The binder covered a broad surface of the ribonuclease P protein component from Nitrospirota: a stretch of β-sheet and the helices beside it, where tyrosines and small hydrophobic side chains lie among many arginines and lysines.

Target sequence: MKYGSWVSKLKYKIRAGWEYRYIYRNGRRKANRYFVLYYLKTNLGYSRFGISVNRKLGGAVKRNRIKRLIREIIRLRDDAKQMGLDMVIIAREGMIGVNYKEANDAFGNLIAHLEA

Starting minibinder, 67 residues: EDEEEGEEAYAFGREFLGYFNDPDFQEWLIEKMGIDPATVEFTEENIPDYAAIVQGYQNDEDDAEEQ

All structures here were models, and every effect on binding was predicted from them rather than measured. At the start, the binder's helix 1 lay against target V36, I90 and R55, while its helix 3 ran from target R25 past Y24 and S52 to K67 and R68. Each trial made replacements in the template, meaning the best design up to that point, and was judged against it.

## Trial 1: positions 7 and 16

For E7T/F16Y, the predicted verdict was a loss. Binder F16, in helix 1, had rested against target Y24 and I90, whereas loop residue E7 had no lasting contact. The added hydroxyl may have fitted poorly there, but the variant could not be placed reliably, and neither replacement was tested alone.

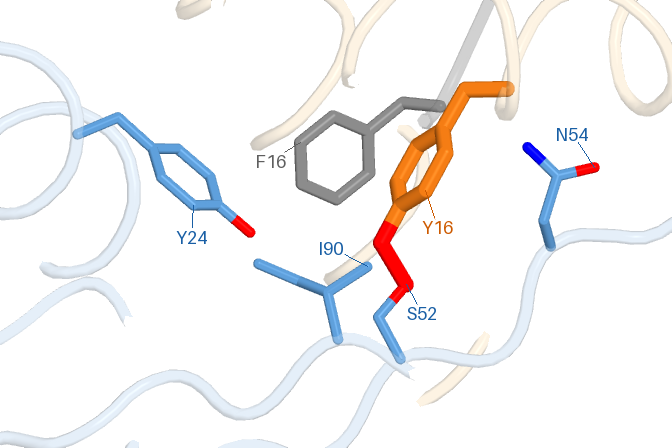
F16Y, with the old side chain in gray, the new one in orange, and target Y24, S52, N54 and I90 in blue. Each close-up shows one of several predicted models, with close polar atoms joined by dashes; the discussion ignores those that don't recur across predictions.

## Trial 2: position 55

Introducing Q55L was predicted to lower binding. Binder Q55, in helix 3, had leaned on target Y20 and hydrogen-bonded to Y24 and the backbone of I51. No dependable model of the complex emerged, but leucine's side chain cannot make those bonds and presumably offered too little packing in return.

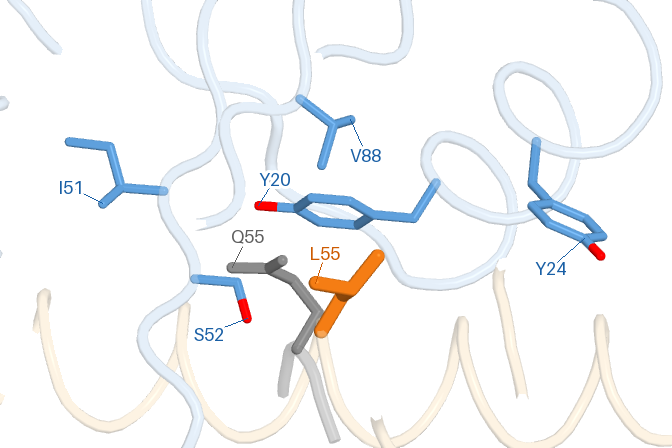
Q55L among target Y20, Y24, I51, S52 and V88.

## Trial 3: positions 19 and 58

Carrying Y19L/Q58L, the binder formed a weaker predicted interaction than the template. Both original residues had hydrogen-bonded to the backbone of target V53, with Y19 in helix 1 also bonding to target R63, and Q58 in helix 3 to target S52. Removing their polar groups was a plausible cause, though the variant's position was uncertain and the two effects were inseparable.

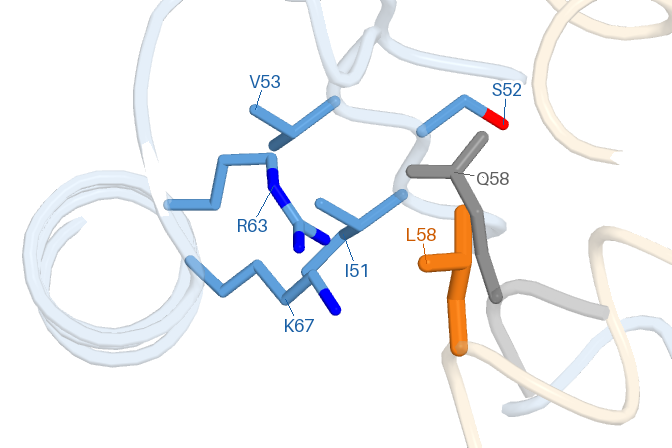
Q58L beside target S52, V53, R63 and K67.

## Trial 4: positions 2 and 16

In terms of predicted binding, D2E/F16E was an improvement over the template. Binder E16 kept the phenylalanine's contacts with target Y24 and I90, and added packing and a hydrogen bond with Y38 as the binder shifted. Loop position 2 had no stable contact before or after. The contacts therefore pointed to E16, without isolating it, and both replacements entered the template.

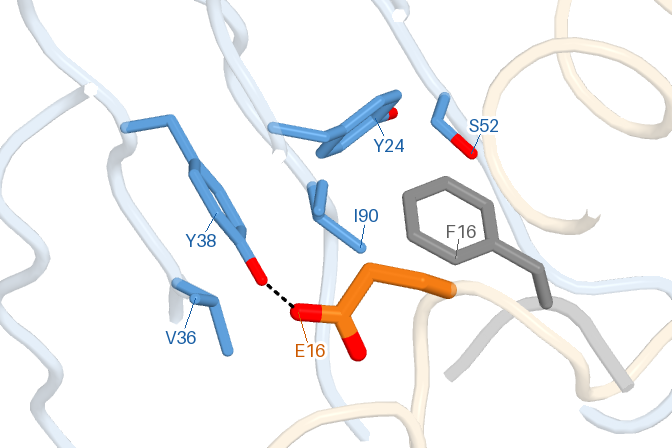
F16E with target Y24, V36, Y38, S52 and I90.

## Trial 5: positions 19 and 62

The Y19E/D62E variant's computed binding fell far short of the template's. Binder Y19 had lain against target N54 and R55 and hydrogen-bonded to R63, while D62 in helix 3 formed salt bridges with target K67 and R71. Losing the ring or lengthening the acid could have been responsible; without a trustworthy model, the question stayed open.

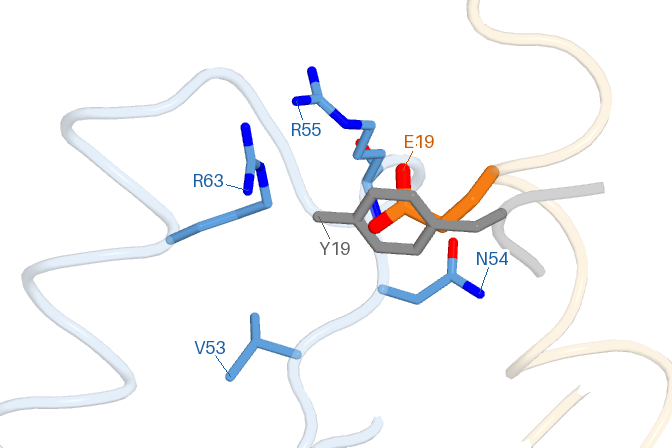
Y19E near target V53, N54, R55 and R63.

## Trial 6: position 51

For A51G, the computed verdict was a loss. The methyl group of binder A51 had sat against target Y24. Glycine removes that group and tends to loosen a helix, so it may have cost both packing and order in helix 3, although the resulting interface could not be defined.

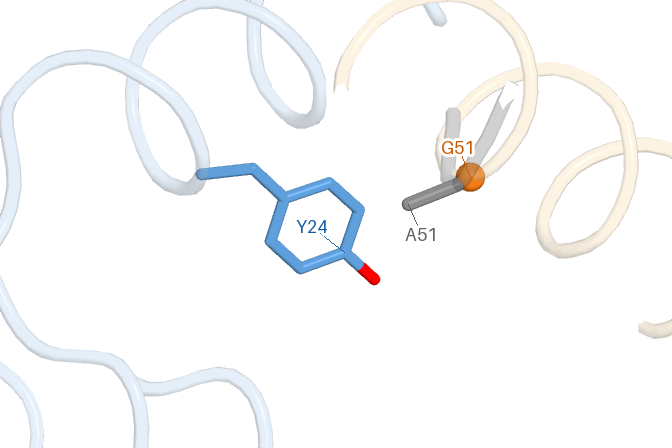
A51G opposite target Y24.

## Trial 7: positions 51 and 58

Introducing A51E/Q58Y was predicted to lower binding sharply. It put a charge where binder A51 had met the ring of target Y24, and a bulky aromatic where Q58 had hydrogen-bonded to target S52 and the V53 backbone. Either could have kept helix 3 from seating, and the variant found no convincing position.

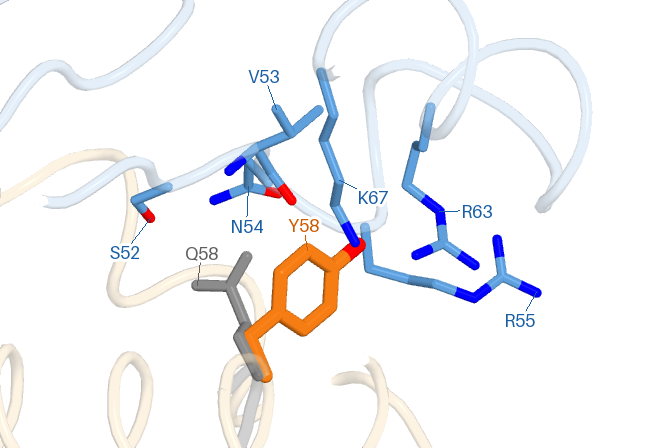
Q58Y, with the variant laid onto the earlier design's pose, near target S52, V53, R63 and K67.

## Trial 8: positions 16 and 51

Carrying E16D/A51I, the binder formed a far weaker modelled interaction than the template. Aspartate may have been too short to keep binder E16's hydrogen bond to target Y38, and branched isoleucine too large for alanine's place against target Y24. Both ideas rested on the old contacts, since the new ones were unresolved.

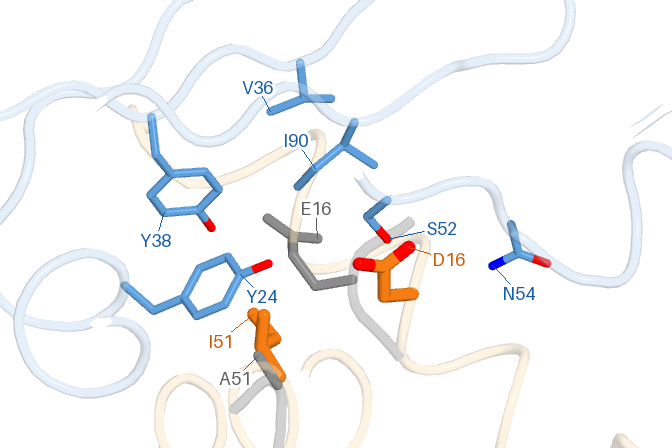
E16D/A51I, with the variant laid onto the earlier design's pose, beside target Y24, Y38 and I90.

## Trial 9: positions 15 and 55

In terms of expected binding, E15D/Q55V was a step backward. Binder E15, in helix 1, had stretched across target V36 and I90 to a salt bridge with R92, and binder Q55 still bonded to target Y24 and the I51 backbone. Both replacements shortened side chains, so lost reach was a reasonable guess, though no reliable complex supported it.

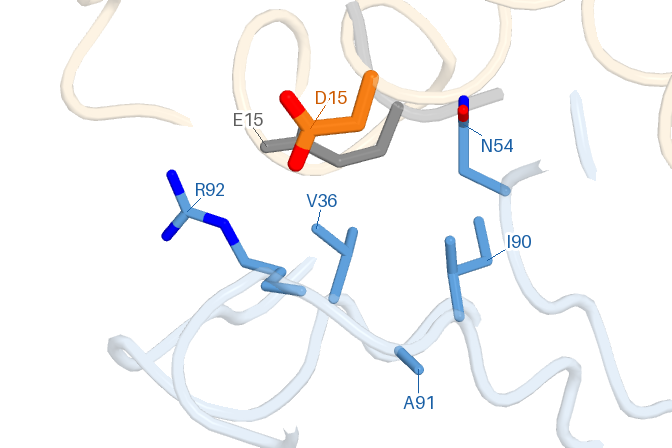
E15D with target V36, N54, I90 and R92.

## Trial 10: position 8

The E8K variant's predicted binding far outperformed the template's. Binder E8, in a loop, had only grazed target R92, and K8 made no persistent contact, so direct contacts did not explain the gain. The binder did resettle: its F12 met target Y24, its G13 backbone bonded to target Y38, and its E15 switched salt bridges from target R92 to R29. The effect was probably indirect, and K8 was carried forward.

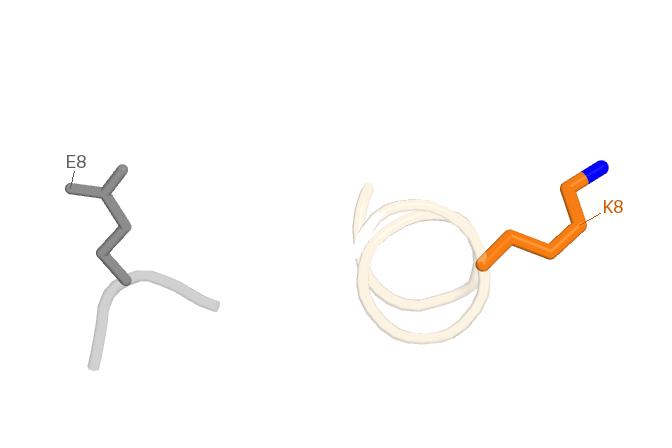
E8K, with the old binder laid onto the new pose and no target residue near enough to draw.

## Trial 11: position 16

For E16R, the predicted verdict was a heavy loss. Binder E16 had by now been hydrogen-bonding to target Y24 and S52 while touching I90. Arginine is longer, cannot accept those bonds and brings positive charge toward a basic protein. Any of these might explain why the variant had no well-defined placement.

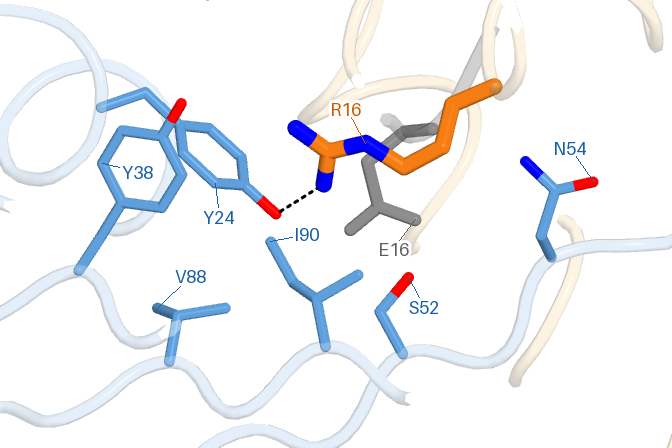
E16R among target Y24, Y38, S52 and I90.

## Trial 12: position 55

Introducing Q55M was predicted to raise binding greatly. Binder Q55 had touched target Y20 and hydrogen-bonded to S52; methionine kept Y20 and nestled against G50, I51, S52 and V88 on the sheet. Binder Q58 also gained a hydrogen bond to target S52, and binder D62 a salt bridge to target K13. Since leucine had fared poorly on an earlier template, methionine's flexible, unbranched reach probably mattered beyond hydrophobicity alone. M55 joined the template.

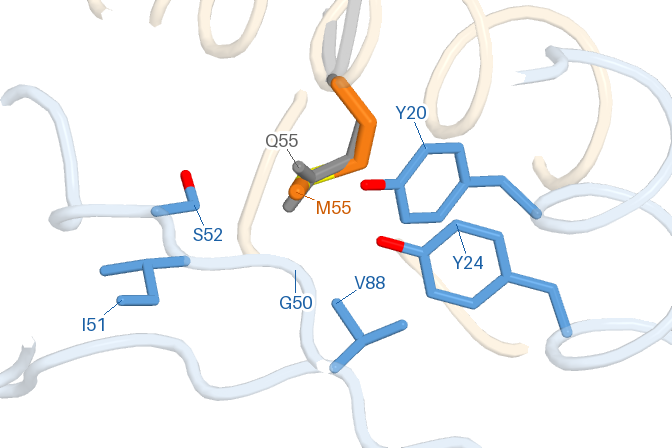
Q55M with target Y20, G50, I51, S52 and V88.

## Trial 13: position 62

Carrying D62A, the binder formed a much weaker computed interaction than the template. Binder D62 had paired with target K13, K67 and R71, whereas alanine merely brushed R71. New contacts elsewhere along helix 3 did not compensate, suggesting that this basic cluster needed a carboxylate.

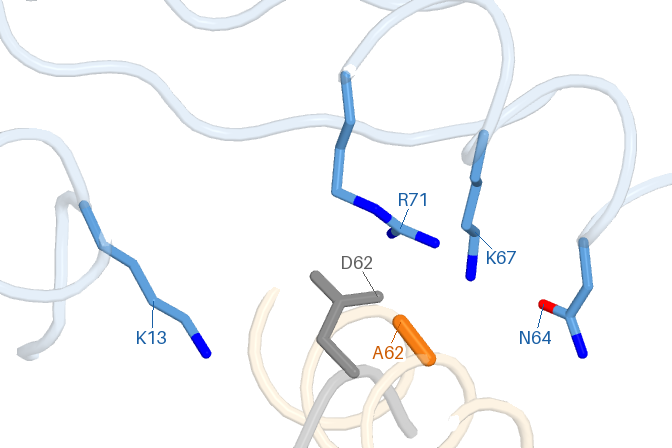
D62A facing target K13, N64, K67 and R71.

## Trial 14: positions 18 and 58

In terms of predicted binding, G18I/Q58R was a long step backward. Binder G18, in helix 1, had scarcely reached target R55, while binder Q58 hydrogen-bonded to target S52 and K67. Arginine may have been repelled by that lysine, or isoleucine may have crowded the interface; the model was too uncertain to tell.

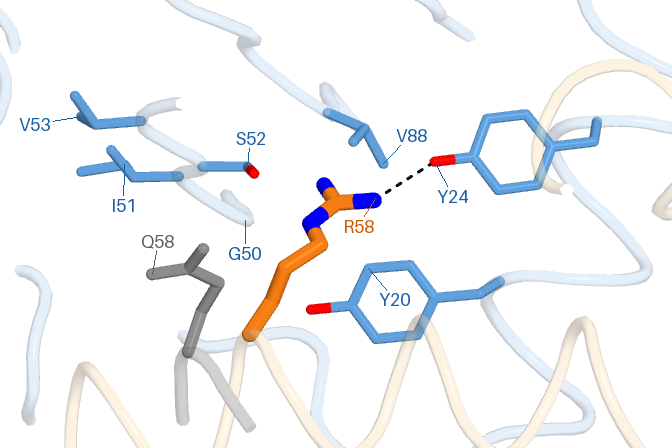
Q58R near target Y20, Y24, I51, S52 and V53.

## Trial 15: position 13

The G13L variant's modelled binding roughly paralleled the template's. In the binder loop before helix 1, glycine's backbone hydrogen bond to target Y38 gave way to leucine packing against Y24 and Y38. Neighbouring binder F12 left those tyrosines for target A31 and V36. It looked like an even trade, and the template kept glycine.

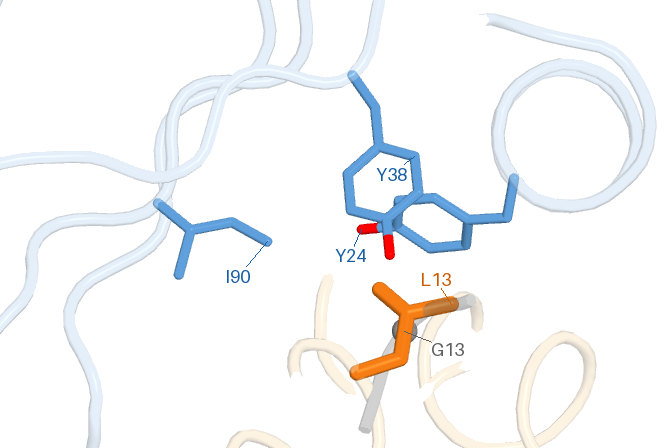
G13L beside target Y24, Y38 and I90.

## Trial 16: position 48

For P48K, the computed verdict was a severe loss. Binder P48, early in helix 3, had rested on target R25. Lysine plausibly set like charges together and removed a proline suited to a helix's first turn, though no firm structure showed where it went.

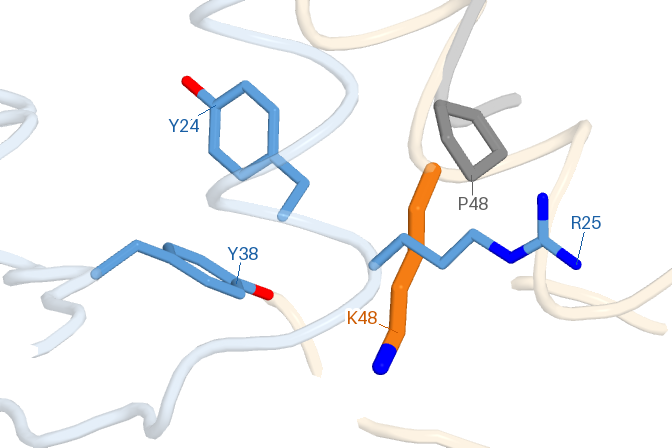
P48K near target Y24, R25 and Y38.

## Trial 17: position 51

Introducing A51Y was expected to lower binding steeply. Tyrosine kept alanine's contact with target Y24 and reached I90, but the binder moved: its F12 left target R28 and R29, and its G13 lost the bond to target Y38. The ring apparently found room only at the expense of the surrounding interface.

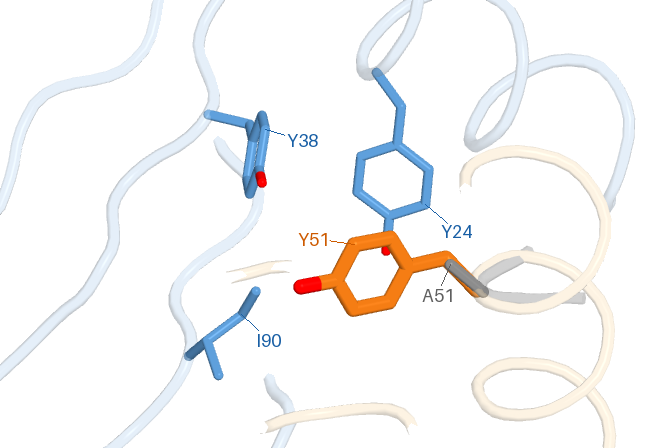
A51Y with target Y24, Y38 and I90.

## Trial 18: position 65

Carrying E65F, the binder formed a predicted interaction that about matched the template's. Near the end of helix 3, a salt bridge with target R68 was exchanged for packing against target A60 and N64. This peripheral site seemed to accept either chemistry, and E65 stayed.

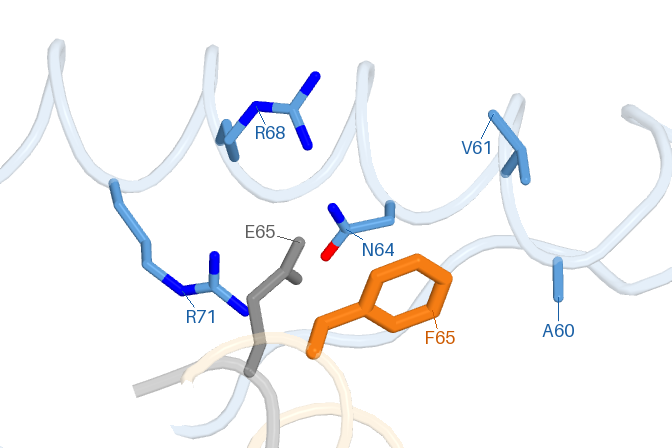
E65F beside target A60, N64 and R68.

## Trial 19: positions 13 and 58

In terms of computed binding, G13M/Q58L was a major step backward. Binder M13 traded glycine's backbone bond for packing against target Y24 and Y38, much as the tolerated L13 had. Binder L58 still touched target S52 but lost the hydrogen bonds to S52 and K67. That made Q58L the likelier cause, although it was not isolated, and binder E15 also lost its salt bridge to target R29.

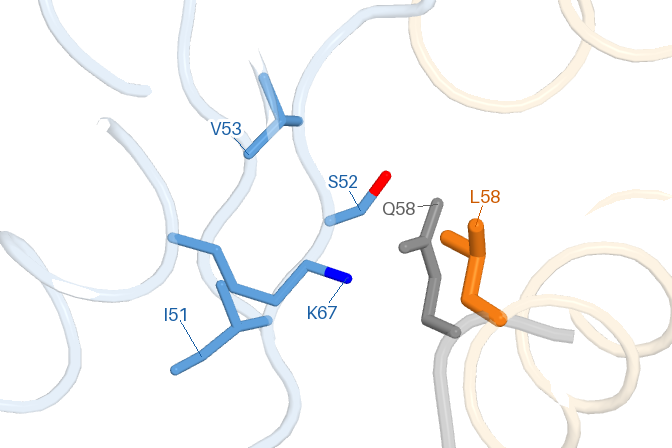
Q58L with target I51, S52, V53 and K67.

## The final design

The best design was that of trial 12, carrying D2E/E8K/F16E/Q55M. Its interface was modelled with confidence, and its predicted binding was far better than that of the start.

Final sequence: EEEEEGEKAYAFGREELGYFNDPDFQEWLIEKMGIDPATVEFTEENIPDYAAIVMGYQNDEDDAEEQ

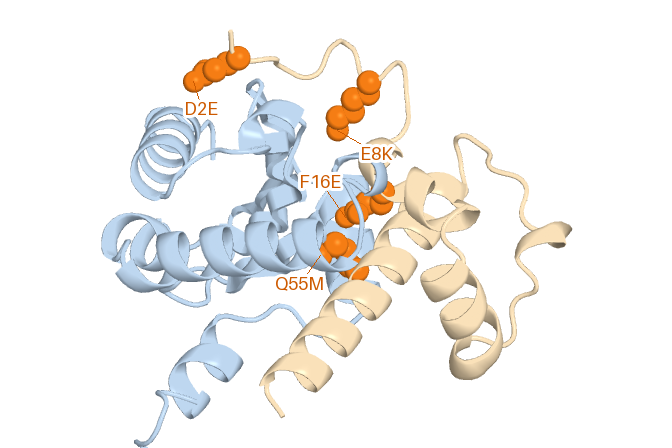
The final complex, with the target pale blue, the binder pale orange and the side chains changed by D2E/E8K/F16E/Q55M as orange spheres.

## What this target wanted from a binder

Along binder helix 3, the predictions favored proline at 48 against target R25, alanine at 51 against target Y24, and methionine at 55 reaching from target Y20 onto the sheet. They also favored aspartate at 62, facing target K13, K67 and R71. In helix 1, the preferred designs had glutamate at 16, hydrogen-bonding to target hydroxyls beside I90. Binder E15, Y19 and Q58 appeared worth keeping for their combined packing and polar bonds, though each was changed only alongside another replacement. Lysine was preferred to glutamate at binder position 8 despite having no lasting partner, while position 13 tolerated leucine and position 65 phenylalanine.

The predictions argued against positive charge at binder positions 16 and 48, and probably 58, against removing the acid at 62, and against making position 51 smaller or larger. At 55 they disfavored the variants with branched hydrophobic side chains, so a long, flexible, nonpolar one seemed the best match for the target's sheet.